Scientist: The target is a heavy-metal-associated domain-containing protein from Chromatiales, or possibly one domain of it: MTITRIEVDNINCGGCMKTIENGLLRLDGVTRVDIDLEAGAVSIEATNLSRDALAAVLSGMGYPEHNSVSGIGSAAAKAKSFINGAIGKLS

The starting design is an 84-residue minibinder: SRRELLRLIERLYRLAKRKFPDEDIAYIVAFVLIKVYMRGGDMSDEELDYYMDEALDEVGLKDEKDRERIKSKAMEVIRELRRQ

Co-folded model of the target and the binder:
């Protein structure tokens, strides 16, 4: 069991927390997810998942590791967050 | 209306995803198209370029080559839509 802390971009609302929690908890081996909104960091308790794998999953959901992405990747994450939030919501 | 906005967002996203296999590119192009089309009205190519730059600023895309690549792809879609 390993706890991995990753600082990410684009965490700025409570809706982000549920999205991140649900996306990470679907992974085999993830048992706990804690989010620190003030620090912009996600702490993941998992087995058999590397830091790089966890960072990649976060990036795919629109939360790339702070200072880790190219301009295209970072812009895409913001666009993805906007589009998925709009399509998925309502009310 | 909100339903009309959601239909616009979904349509532009699907169009970009169909035209551009790179998922990152498709998302950025879709975002640019949505922002341009939310402004409405007829726009000259110069006005389109200006508002596309505003959209790119919103997502923080700064590299000039990347910005031009995205704008070129977005214009390709806009020209196709105008012919219909």
């Amino acid at each position: 069991m390993t706890i991995t802390r990753i600082e990410v971009d684009n965490i700025n609302c409570g809706g982000c927390m549920k999205t991140i929690e649900n996306g990470l908890l679907r992974l085999d081996g993830v048992t706990r997810v804690d989010i620190d909104l003030e620090a912009g960091a996600v702490s993941i308790e998992a087995t058999n998942l590397s830091r790089d794998a966890l960072a990649a999953v976060l990036s795919g959901m629109g939360y790339p590791e702070h200072n880790s992405v190219s301009g295209i990747g970072s812009a895409a994450a913001k666009a993805k967050s906007f589009i998925n939030g709009a399509i998925g919501k309502l009310s | 209306s909100r339903r009309e906005l959601l239909r616009l967002i979904e349509r532009l996203y699907r169009l970009a995803k169909r035209k551009f296999p790179d998922e990152d590119i498709a998302y950025i192009v879709a975002f640019v198209l949505i922002k341009v089309y939310m402004r409405g009205g007829d726009m000259s190519d110069e006005e389109l370029d200006y508002y596309m730059d505003e959209a790119l600023d919103e997502v923080g895309l700064k590299d000039e080559k990347d910005r031009e690549r995205i704008k070129s792809k977005a214009m390709e879609v806009i020209r196709e839509l105008r012919r219909q």

Where do they meet?

Colleague: Along the target's helical C-terminal stretch. It offers greasy side chains at Ile72, Phe82, Ile83, Ile87 and Leu90, small ones at Ala75, Ala76, Ala79 and Ala86, and positive charges at Lys78, Lys80 and Lys89. The binder's first helix lies against the Leu90 end, its second along the middle, and its Leu61 loop beside Ile72. Every residue we name from 71 upward is the target's, and the lower numbers are the binder's. All structures and binding effects here are computed, not measured.

Scientist: With the starting design as the baseline, what does I9E do?

Colleague: It is predicted to be neutral, so the baseline stays. Ile9 rests on the target's Ala86, which glutamate only grazes, while Ile34 picks up Phe82. That one contact with alanine seems to count for little.

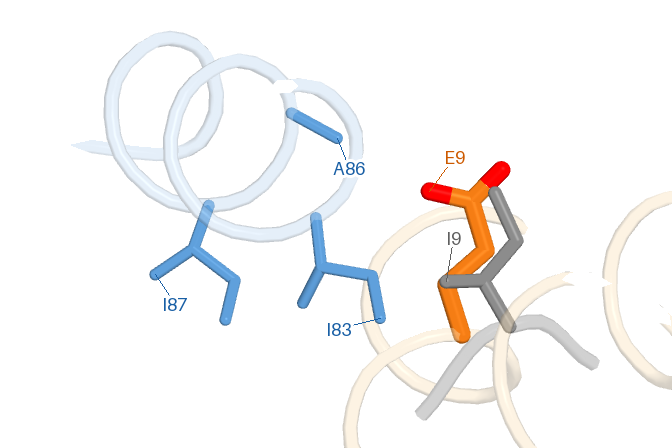
I9E near the target's Ile83, Ala86 and Ile87, with the old side chain gray, the new one orange and target residues blue. Here and below, any dashes link polar atoms that lie close in one sampled model; a bond that most other predictions lack is treated as absent in the text.

Scientist: And Y27Q with V59I?

Colleague: Computed binding is about level, and neither is kept. In the second helix, Gln27 holds on to Lys80 but trades tyrosine's contacts with Ala79 and Ile83 for Ala76. In the third, Ile59 touches the same residues as valine. New contacts from Arg2 and Leu5 at the Leu90 end may offset any loss.

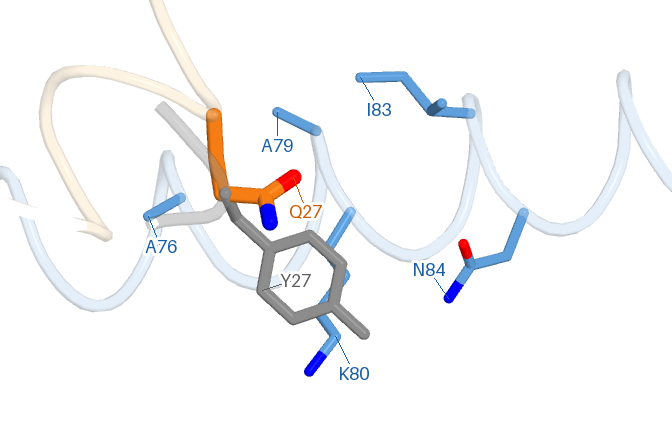
Y27Q beside the target's Ala76, Ala79, Lys80 and Ile83.

Scientist: What about R2L with Y27R?

Colleague: The pair is predicted to be deleterious and is dropped. No reliable binding pose emerges. Arg2 has no steady contact to lose, but Tyr27 lies against Lys80, so an arginine there might be repelled.

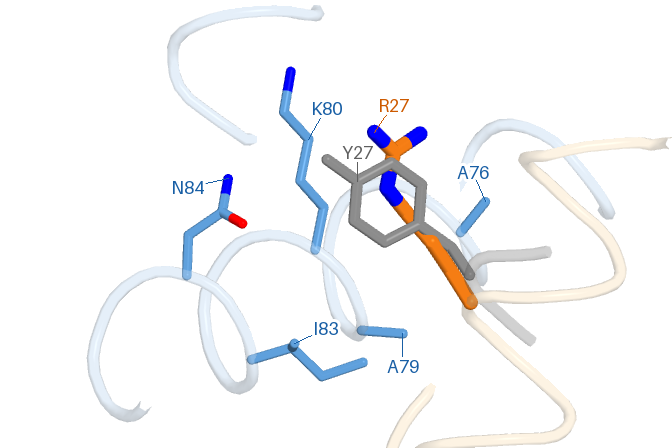
Y27R near the target's Ala79, Lys80 and Ile83.

Scientist: Suppose the second helix takes I25W, Y27T, I28M and F31L.

Colleague: That is inferior by the score, again without a dependable pose, so the baseline stands. The four original residues together cover the target from Ile72 to Ile83. Reshaping so much surface may spoil the fit, though no single substitution can be blamed.

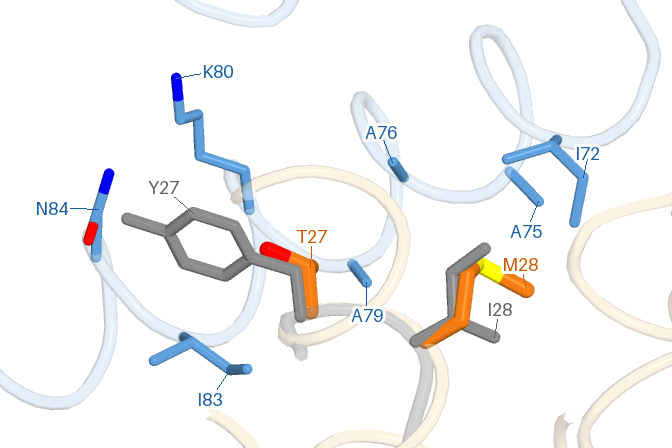
Y27T and I28M laid onto the earlier design's pose, near the target's Ile72, Ala76 and Lys80.

Scientist: How does I28F fare alone?

Colleague: Computed binding goes up, and this becomes the baseline. Phe28 meets Ile72, Ala75 and Ala76, just as isoleucine does. Alanines leave a shallow patch on a helix, which a broad ring probably covers more fully. Nearby, Asp24 gains a salt bridge to Lys80, Tyr27 reaches Asn84 and Ile34 reaches Phe82, although Ile25 loses Ile72 and Leu61 loses Gly71.

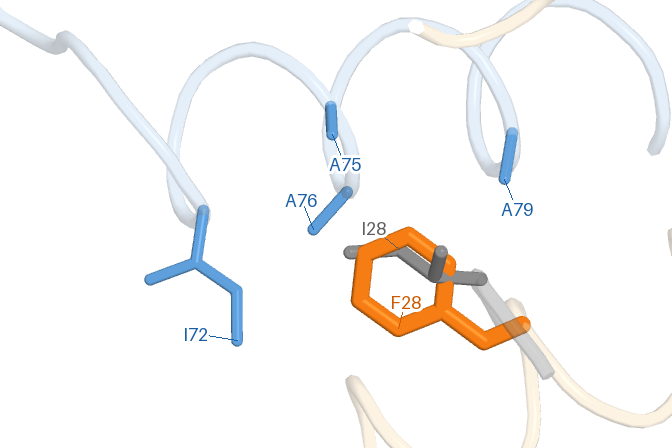
I28F against the target's Ile72, Ala75, Ala76 and Ala79.

Scientist: And L61A, in the loop?

Colleague: Computed binding goes down sharply, so leucine stays. Leu61 nestles against Ile72 and Ala75, and with alanine the model cannot place the binder with confidence. A lone methyl group presumably leaves this hydrophobic anchor unfilled.

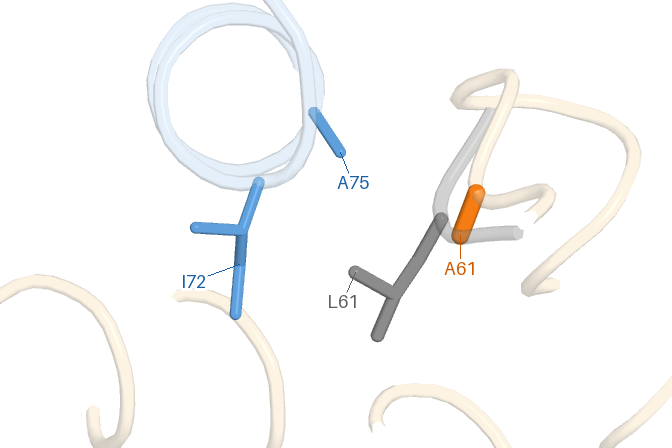
L61A beside the target's Ile72 and Ala75.

Scientist: What happens with I34V and V59I together?

Colleague: They are predicted to be beneficial, and both are carried forward. The smaller Val34 keeps Phe82 and gives up Ile83, which Ala30 now touches. Ile59 keeps Ala75 and Lys78, but both it and Tyr27 lose Ala79. The helices may settle together more comfortably, though the contacts don't really explain the gain or say which substitution earns it.

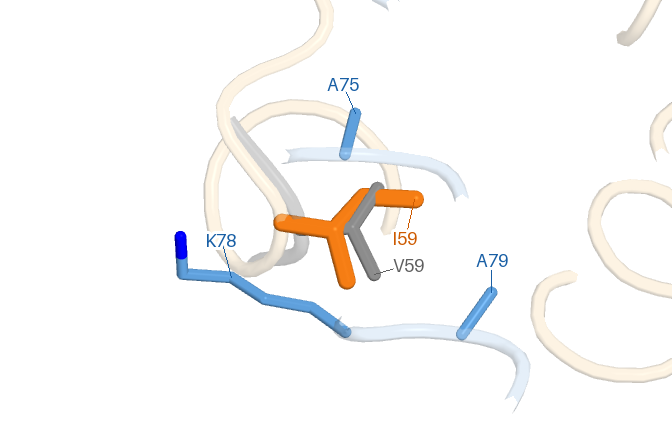
V59I near the target's Ala75, Lys78 and Ala79.

Scientist: Take L6E, D24Q, F28W and E58D.

Colleague: This step is inferior by the score and is discarded. Glu6 gains a salt bridge to Lys89, and Trp28 adds Ala79 and a hydrogen bond to the backbone of Ala75. However, uncharged Gln24 forfeits the Lys80 bridge, and contacts from Arg3, Ile59 and Asp66 disappear. Position 58 has no steady contact either way. New polar bonds evidently don't guarantee a better prediction.

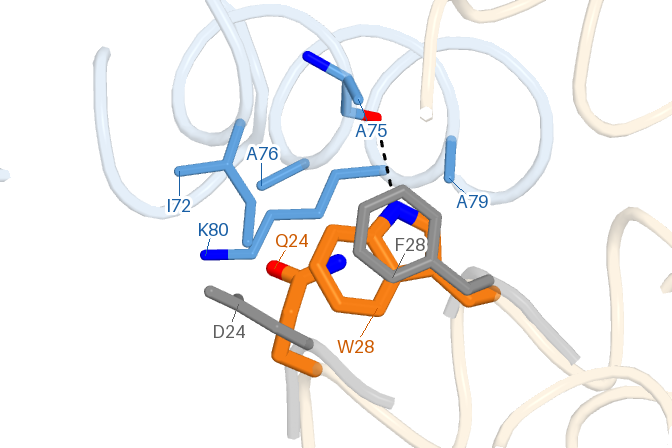
F28W and D24Q near the target's Ile72, Ala75, Ala76 and Lys80.

Scientist: How about L6K, E10Y and Y27F?

Colleague: Computed binding goes down, and we keep the baseline. Lys6 loses Ala86 and puts a positive charge beside the target's Lys89. Tyr10 holds Ile87 but loses Leu90, as does Arg3. Phe27 packs like tyrosine but lacks the hydroxyl that bonds to Asn84. Any of these could contribute.

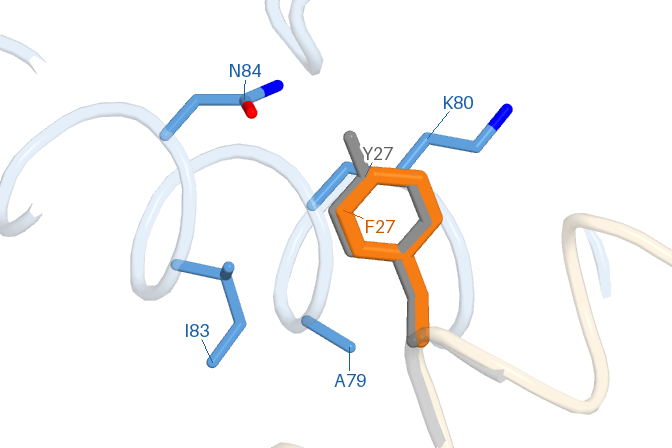
Y27F beside the target's Lys80, Ile83 and Asn84.

Scientist: Does reversing a charge with E10R matter?

Colleague: The prediction is neutral, so Glu10 remains. Both side chains lie on Ile87 and Leu90, and Arg3 gains a hydrogen bond to the Leu90 backbone. Position 10 probably packs through its carbon stem, with the charge mattering little.

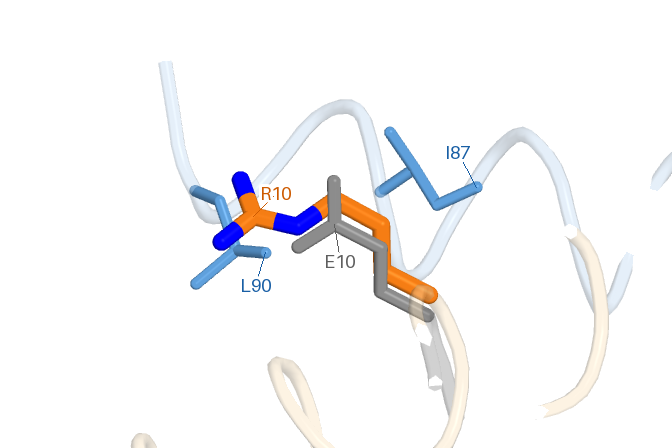
E10R against the target's Ile87 and Leu90.

Scientist: And E58K with L61Q?

Colleague: They are predicted to be strongly deleterious and are left behind. There is no trustworthy pose. Glu58 has no steady contact, so suspicion falls on the polar glutamine replacing leucine against Ile72 and Ala75, in line with L61A.

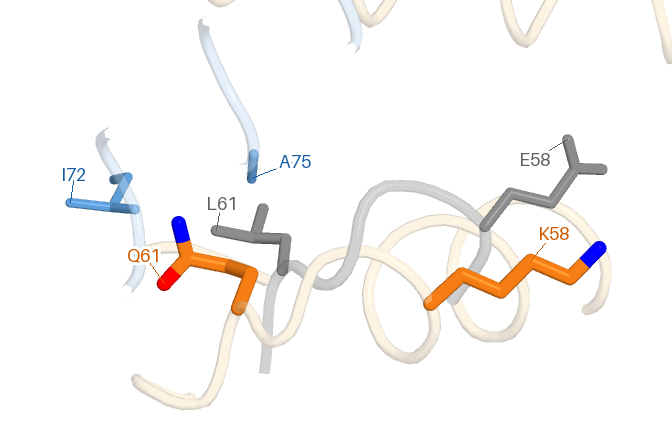
L61Q and E58K laid onto the earlier design's pose, near the target's Ile72 and Ala75.

Scientist: What comes of L5F, K19M, E23P and Y27A?

Colleague: The set is superior by the score and forms the new baseline. Positions 5 and 19 make no steady contact before or after, and Pro23 just brushes Lys80. Ala27 keeps Lys80 and gains Ala79, giving up Ile83 and Asn84 along with the hydrogen bond, while Tyr13 loses Ile87. A small residue might let the helices sit closer, and proline might steady the start of the second helix, but neither idea is tested separately.

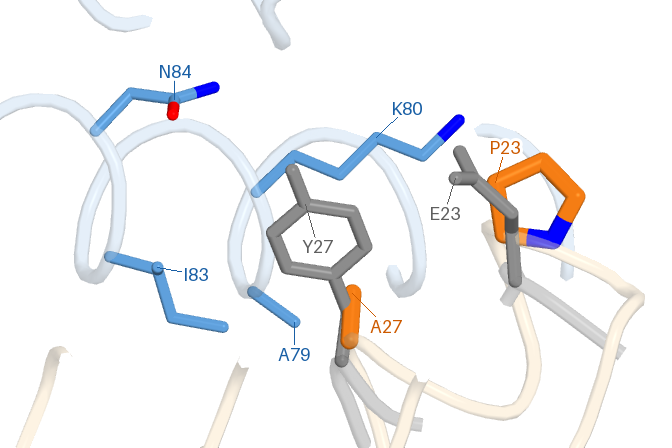
Y27A and E23P near the target's Ala79, Lys80, Ile83 and Asn84.

Scientist: Now consider E10K, F28N, A30M and L61I.

Colleague: Computed binding goes down steeply, and none is kept. The model finds no convincing arrangement. Asn28 replaces the ring covering Ile72, Ala75 and Ala76 with a small polar group, while Ile61 reshapes the adjacent anchor. Met30 may also crowd Ile83. Lys10 seems less suspect, since arginine is tolerated there.

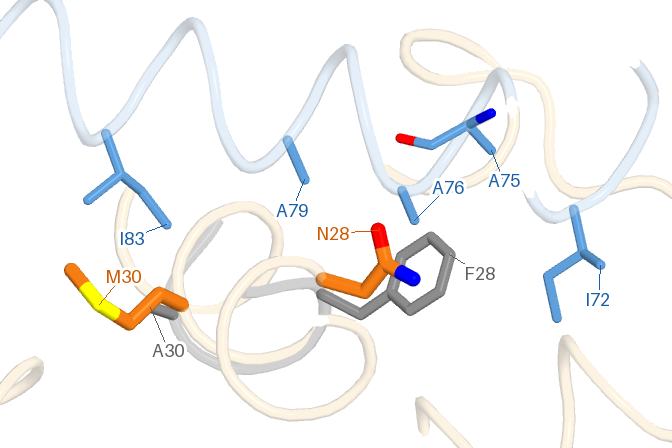
F28N and A30M laid onto the earlier design's pose, near the target's Ile72, Ala76 and Ile83.

Scientist: What about the more conservative F28W, F31Y and I59L?

Colleague: They are far inferior by the score, so the baseline holds. Trp28 loses Ala75, Tyr31 keeps Ala79 and Phe82, and Leu59 adds Ala79. Elsewhere, Ala30 leaves Ile83 and Lys35 leaves Phe82. The larger ring and added hydroxyl may disturb a snug nonpolar fit, though these modest contact changes hardly account for so large a drop.

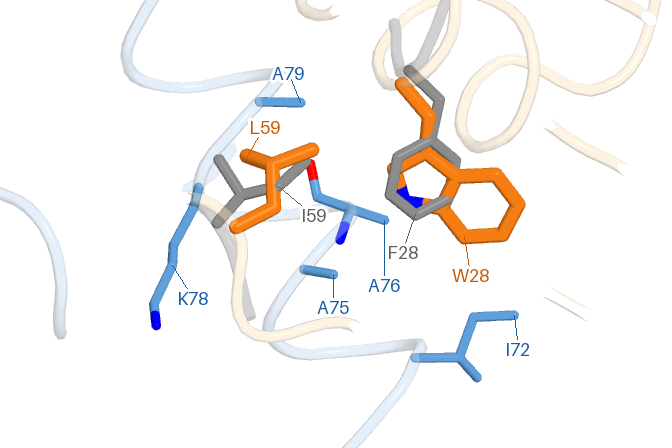
F28W and I59L near the target's Ile72, Ala75, Lys78 and Ala79.

Scientist: And R2Q, P23K and V34L?

Colleague: That combination is predicted to be deleterious and is set aside. Gln2 removes a positive charge near Lys89, but Lys23 brings one to the edge of Lys80. Leu34 only skims Phe82 and Ile83, where valine sits firmly on Phe82. Ile9 loses both those residues and Arg7 loses Leu90, perhaps because the longer leucine nudges the helices apart.

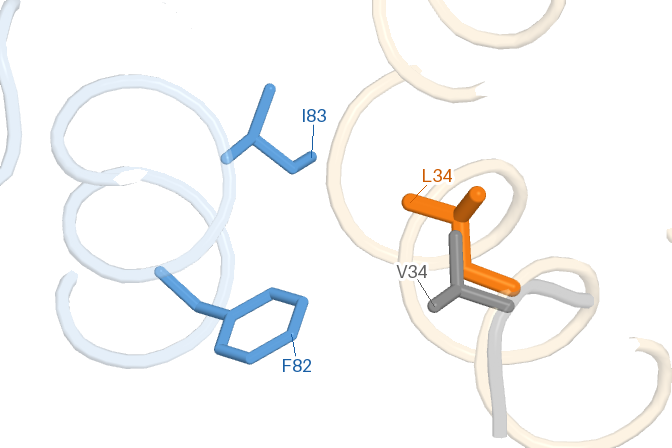
V34L beside the target's Phe82 and Ile83.

Scientist: What if E4R and E10L come with the reversions A27Y and F28I?

Colleague: Computed binding goes down a long way, and the baseline is unchanged. Position 4 has no steady contact, and Leu10 keeps only Ile87. Tyr27 trades Ala79 for Ile83, while Ile28 keeps the ring's partners. Ile25 regains Ile72, but Arg7 and Lys35 lose their contacts. Undoing I28F plausibly contributes, since it helps the prediction on its own.

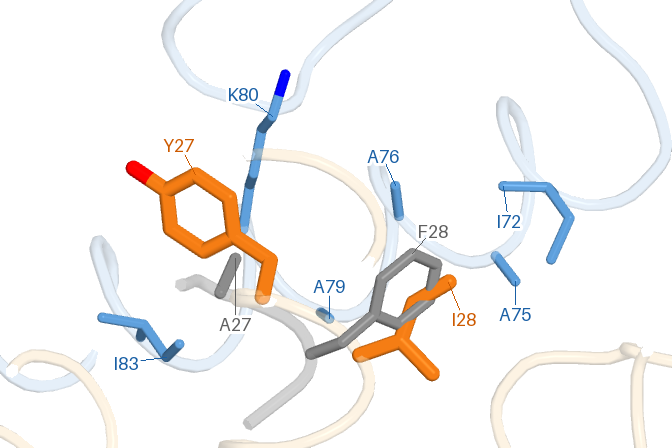
F28I and A27Y near the target's Ile72, Ala76, Lys80 and Ile83.

Scientist: How do I9Y, D24W, V34L and L61F fare?

Colleague: They are predicted to be severely deleterious and are not adopted. No credible pose remains. Ile9 and Val34 fit around Phe82, and Leu61 against Ile72, so bulkier replacements may overcrowd both areas. Tryptophan also cannot replace Asp24's salt bridge to Lys80.

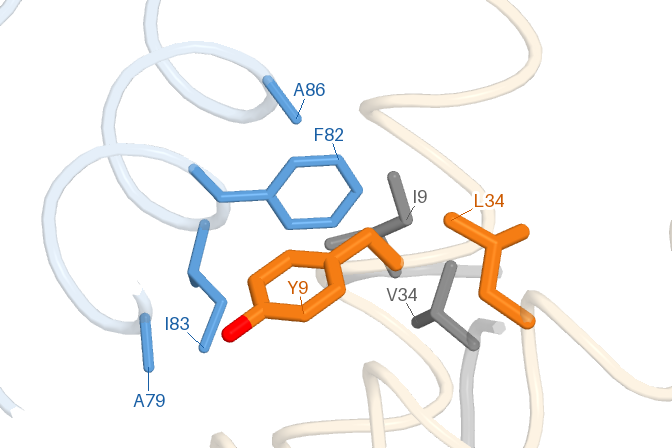
I9Y and V34L laid onto the earlier design's pose, near the target's Phe82, Ile83 and Ala86.

Scientist: And E10L, Y13R and Y37F?

Colleague: Computed binding goes up, and all three join the baseline. Leu10 gives up Leu90 but offers Ile87 a fully nonpolar partner. Arg13 spans Ile83 and Ile87, probably with its long stem, where tyrosine reaches only Ile83. Position 37 has no steady contact. Arg2 now touches Leu90 and hydrogen bonds to the backbones of Lys89 and Leu90, although Leu6 and Arg7 shed contacts. The credit belongs to the group, especially as E10L also appears in a much poorer variant.

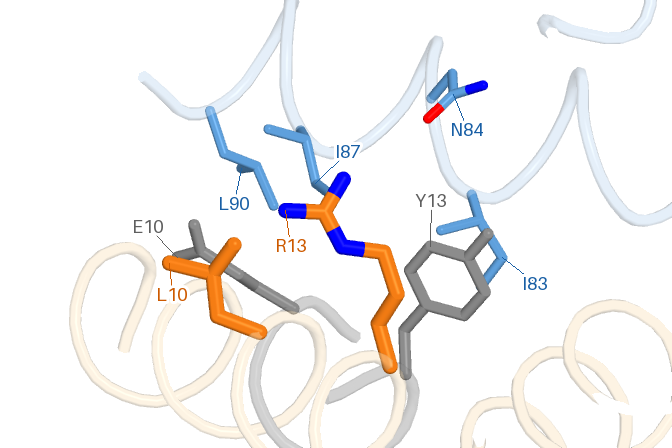
Y13R and E10L against the target's Ile83, Ile87 and Leu90.

Scientist: What does D24Y with A30M do?

Colleague: It is markedly inferior by the score and is not kept. Tyr24 still touches Ala76 but loses the Lys80 salt bridge. Met30 stays on Ile83, yet Arg13 loses Ile83 and Ile87, and Asp66 loses Ile72. The missing charge and the extra bulk could both be responsible.

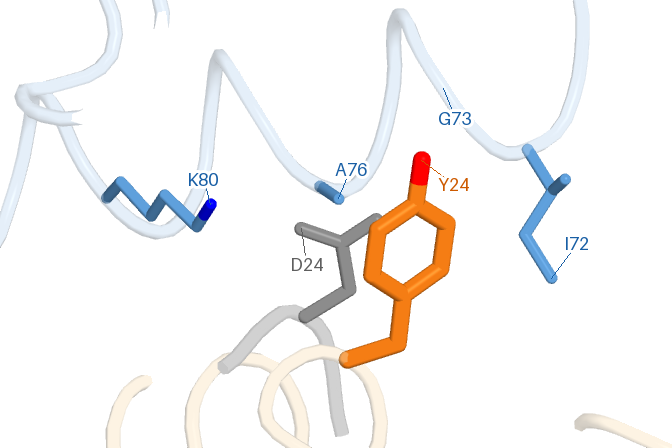
D24Y near the target's Ile72, Ala76 and Lys80.

Scientist: Which design comes out best overall?

Colleague: The one carrying L5F, E10L, Y13R, K19M, E23P, Y27A, I28F, I34V, Y37F and V59I. It is far superior to the start by the score, and its interface is predicted with confidence. Its sequence is: SRREFLRLILRLRRLAKRMFPDPDIAAFVAFVLVKVFMRGGDMSDEELDYYMDEALDEIGLKDEKDRERIKSKAMEVIRELRRQ

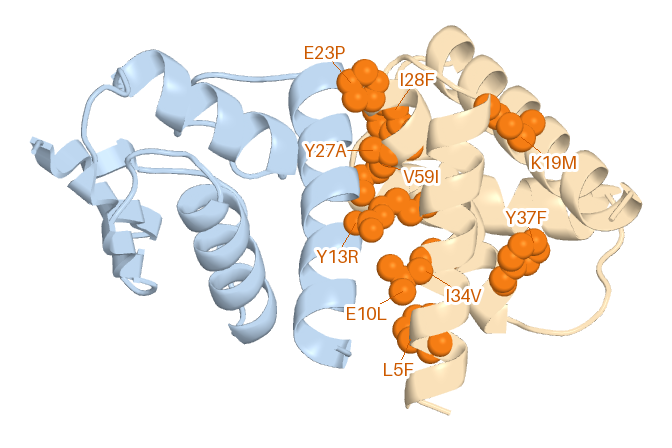
The whole final complex, with the target pale blue, the binder pale orange and side chains that differ from the start as orange spheres.

Scientist: So what does this target want from a binder?

Colleague: The predictions favor a closely fitted nonpolar surface along its helix. The clearest evidence is at the target's Ile72, Ala75 and Ala76, where the binder's Phe28 outdoes isoleucine and Leu61 appears essential. Every variant replacing that leucine loses its pose, and both carrying Trp28 fall behind.

In the middle, the favored design puts Phe31 on Ala79 and Phe82, compact Val34 on Phe82 and Ile83, Ile59 on Ala75 and Lys78, and small alanines at 27 and 30. Asp24 supplies a negative charge for Lys80. Toward the end, Phe5, Leu6, Ile9, Leu10 and Arg13 cover Ile83, Ile87 and Leu90 between them, while Arg2 bonds to the backbone.

The predictions argue against shrinking or adding polarity at 28 and 61, removing the acid at 24, adding bulk at 30 and 34, and placing positive charges against Lys80. Most of those warnings come from combined substitutions, so they are less certain than the preference for Phe28 and Leu61.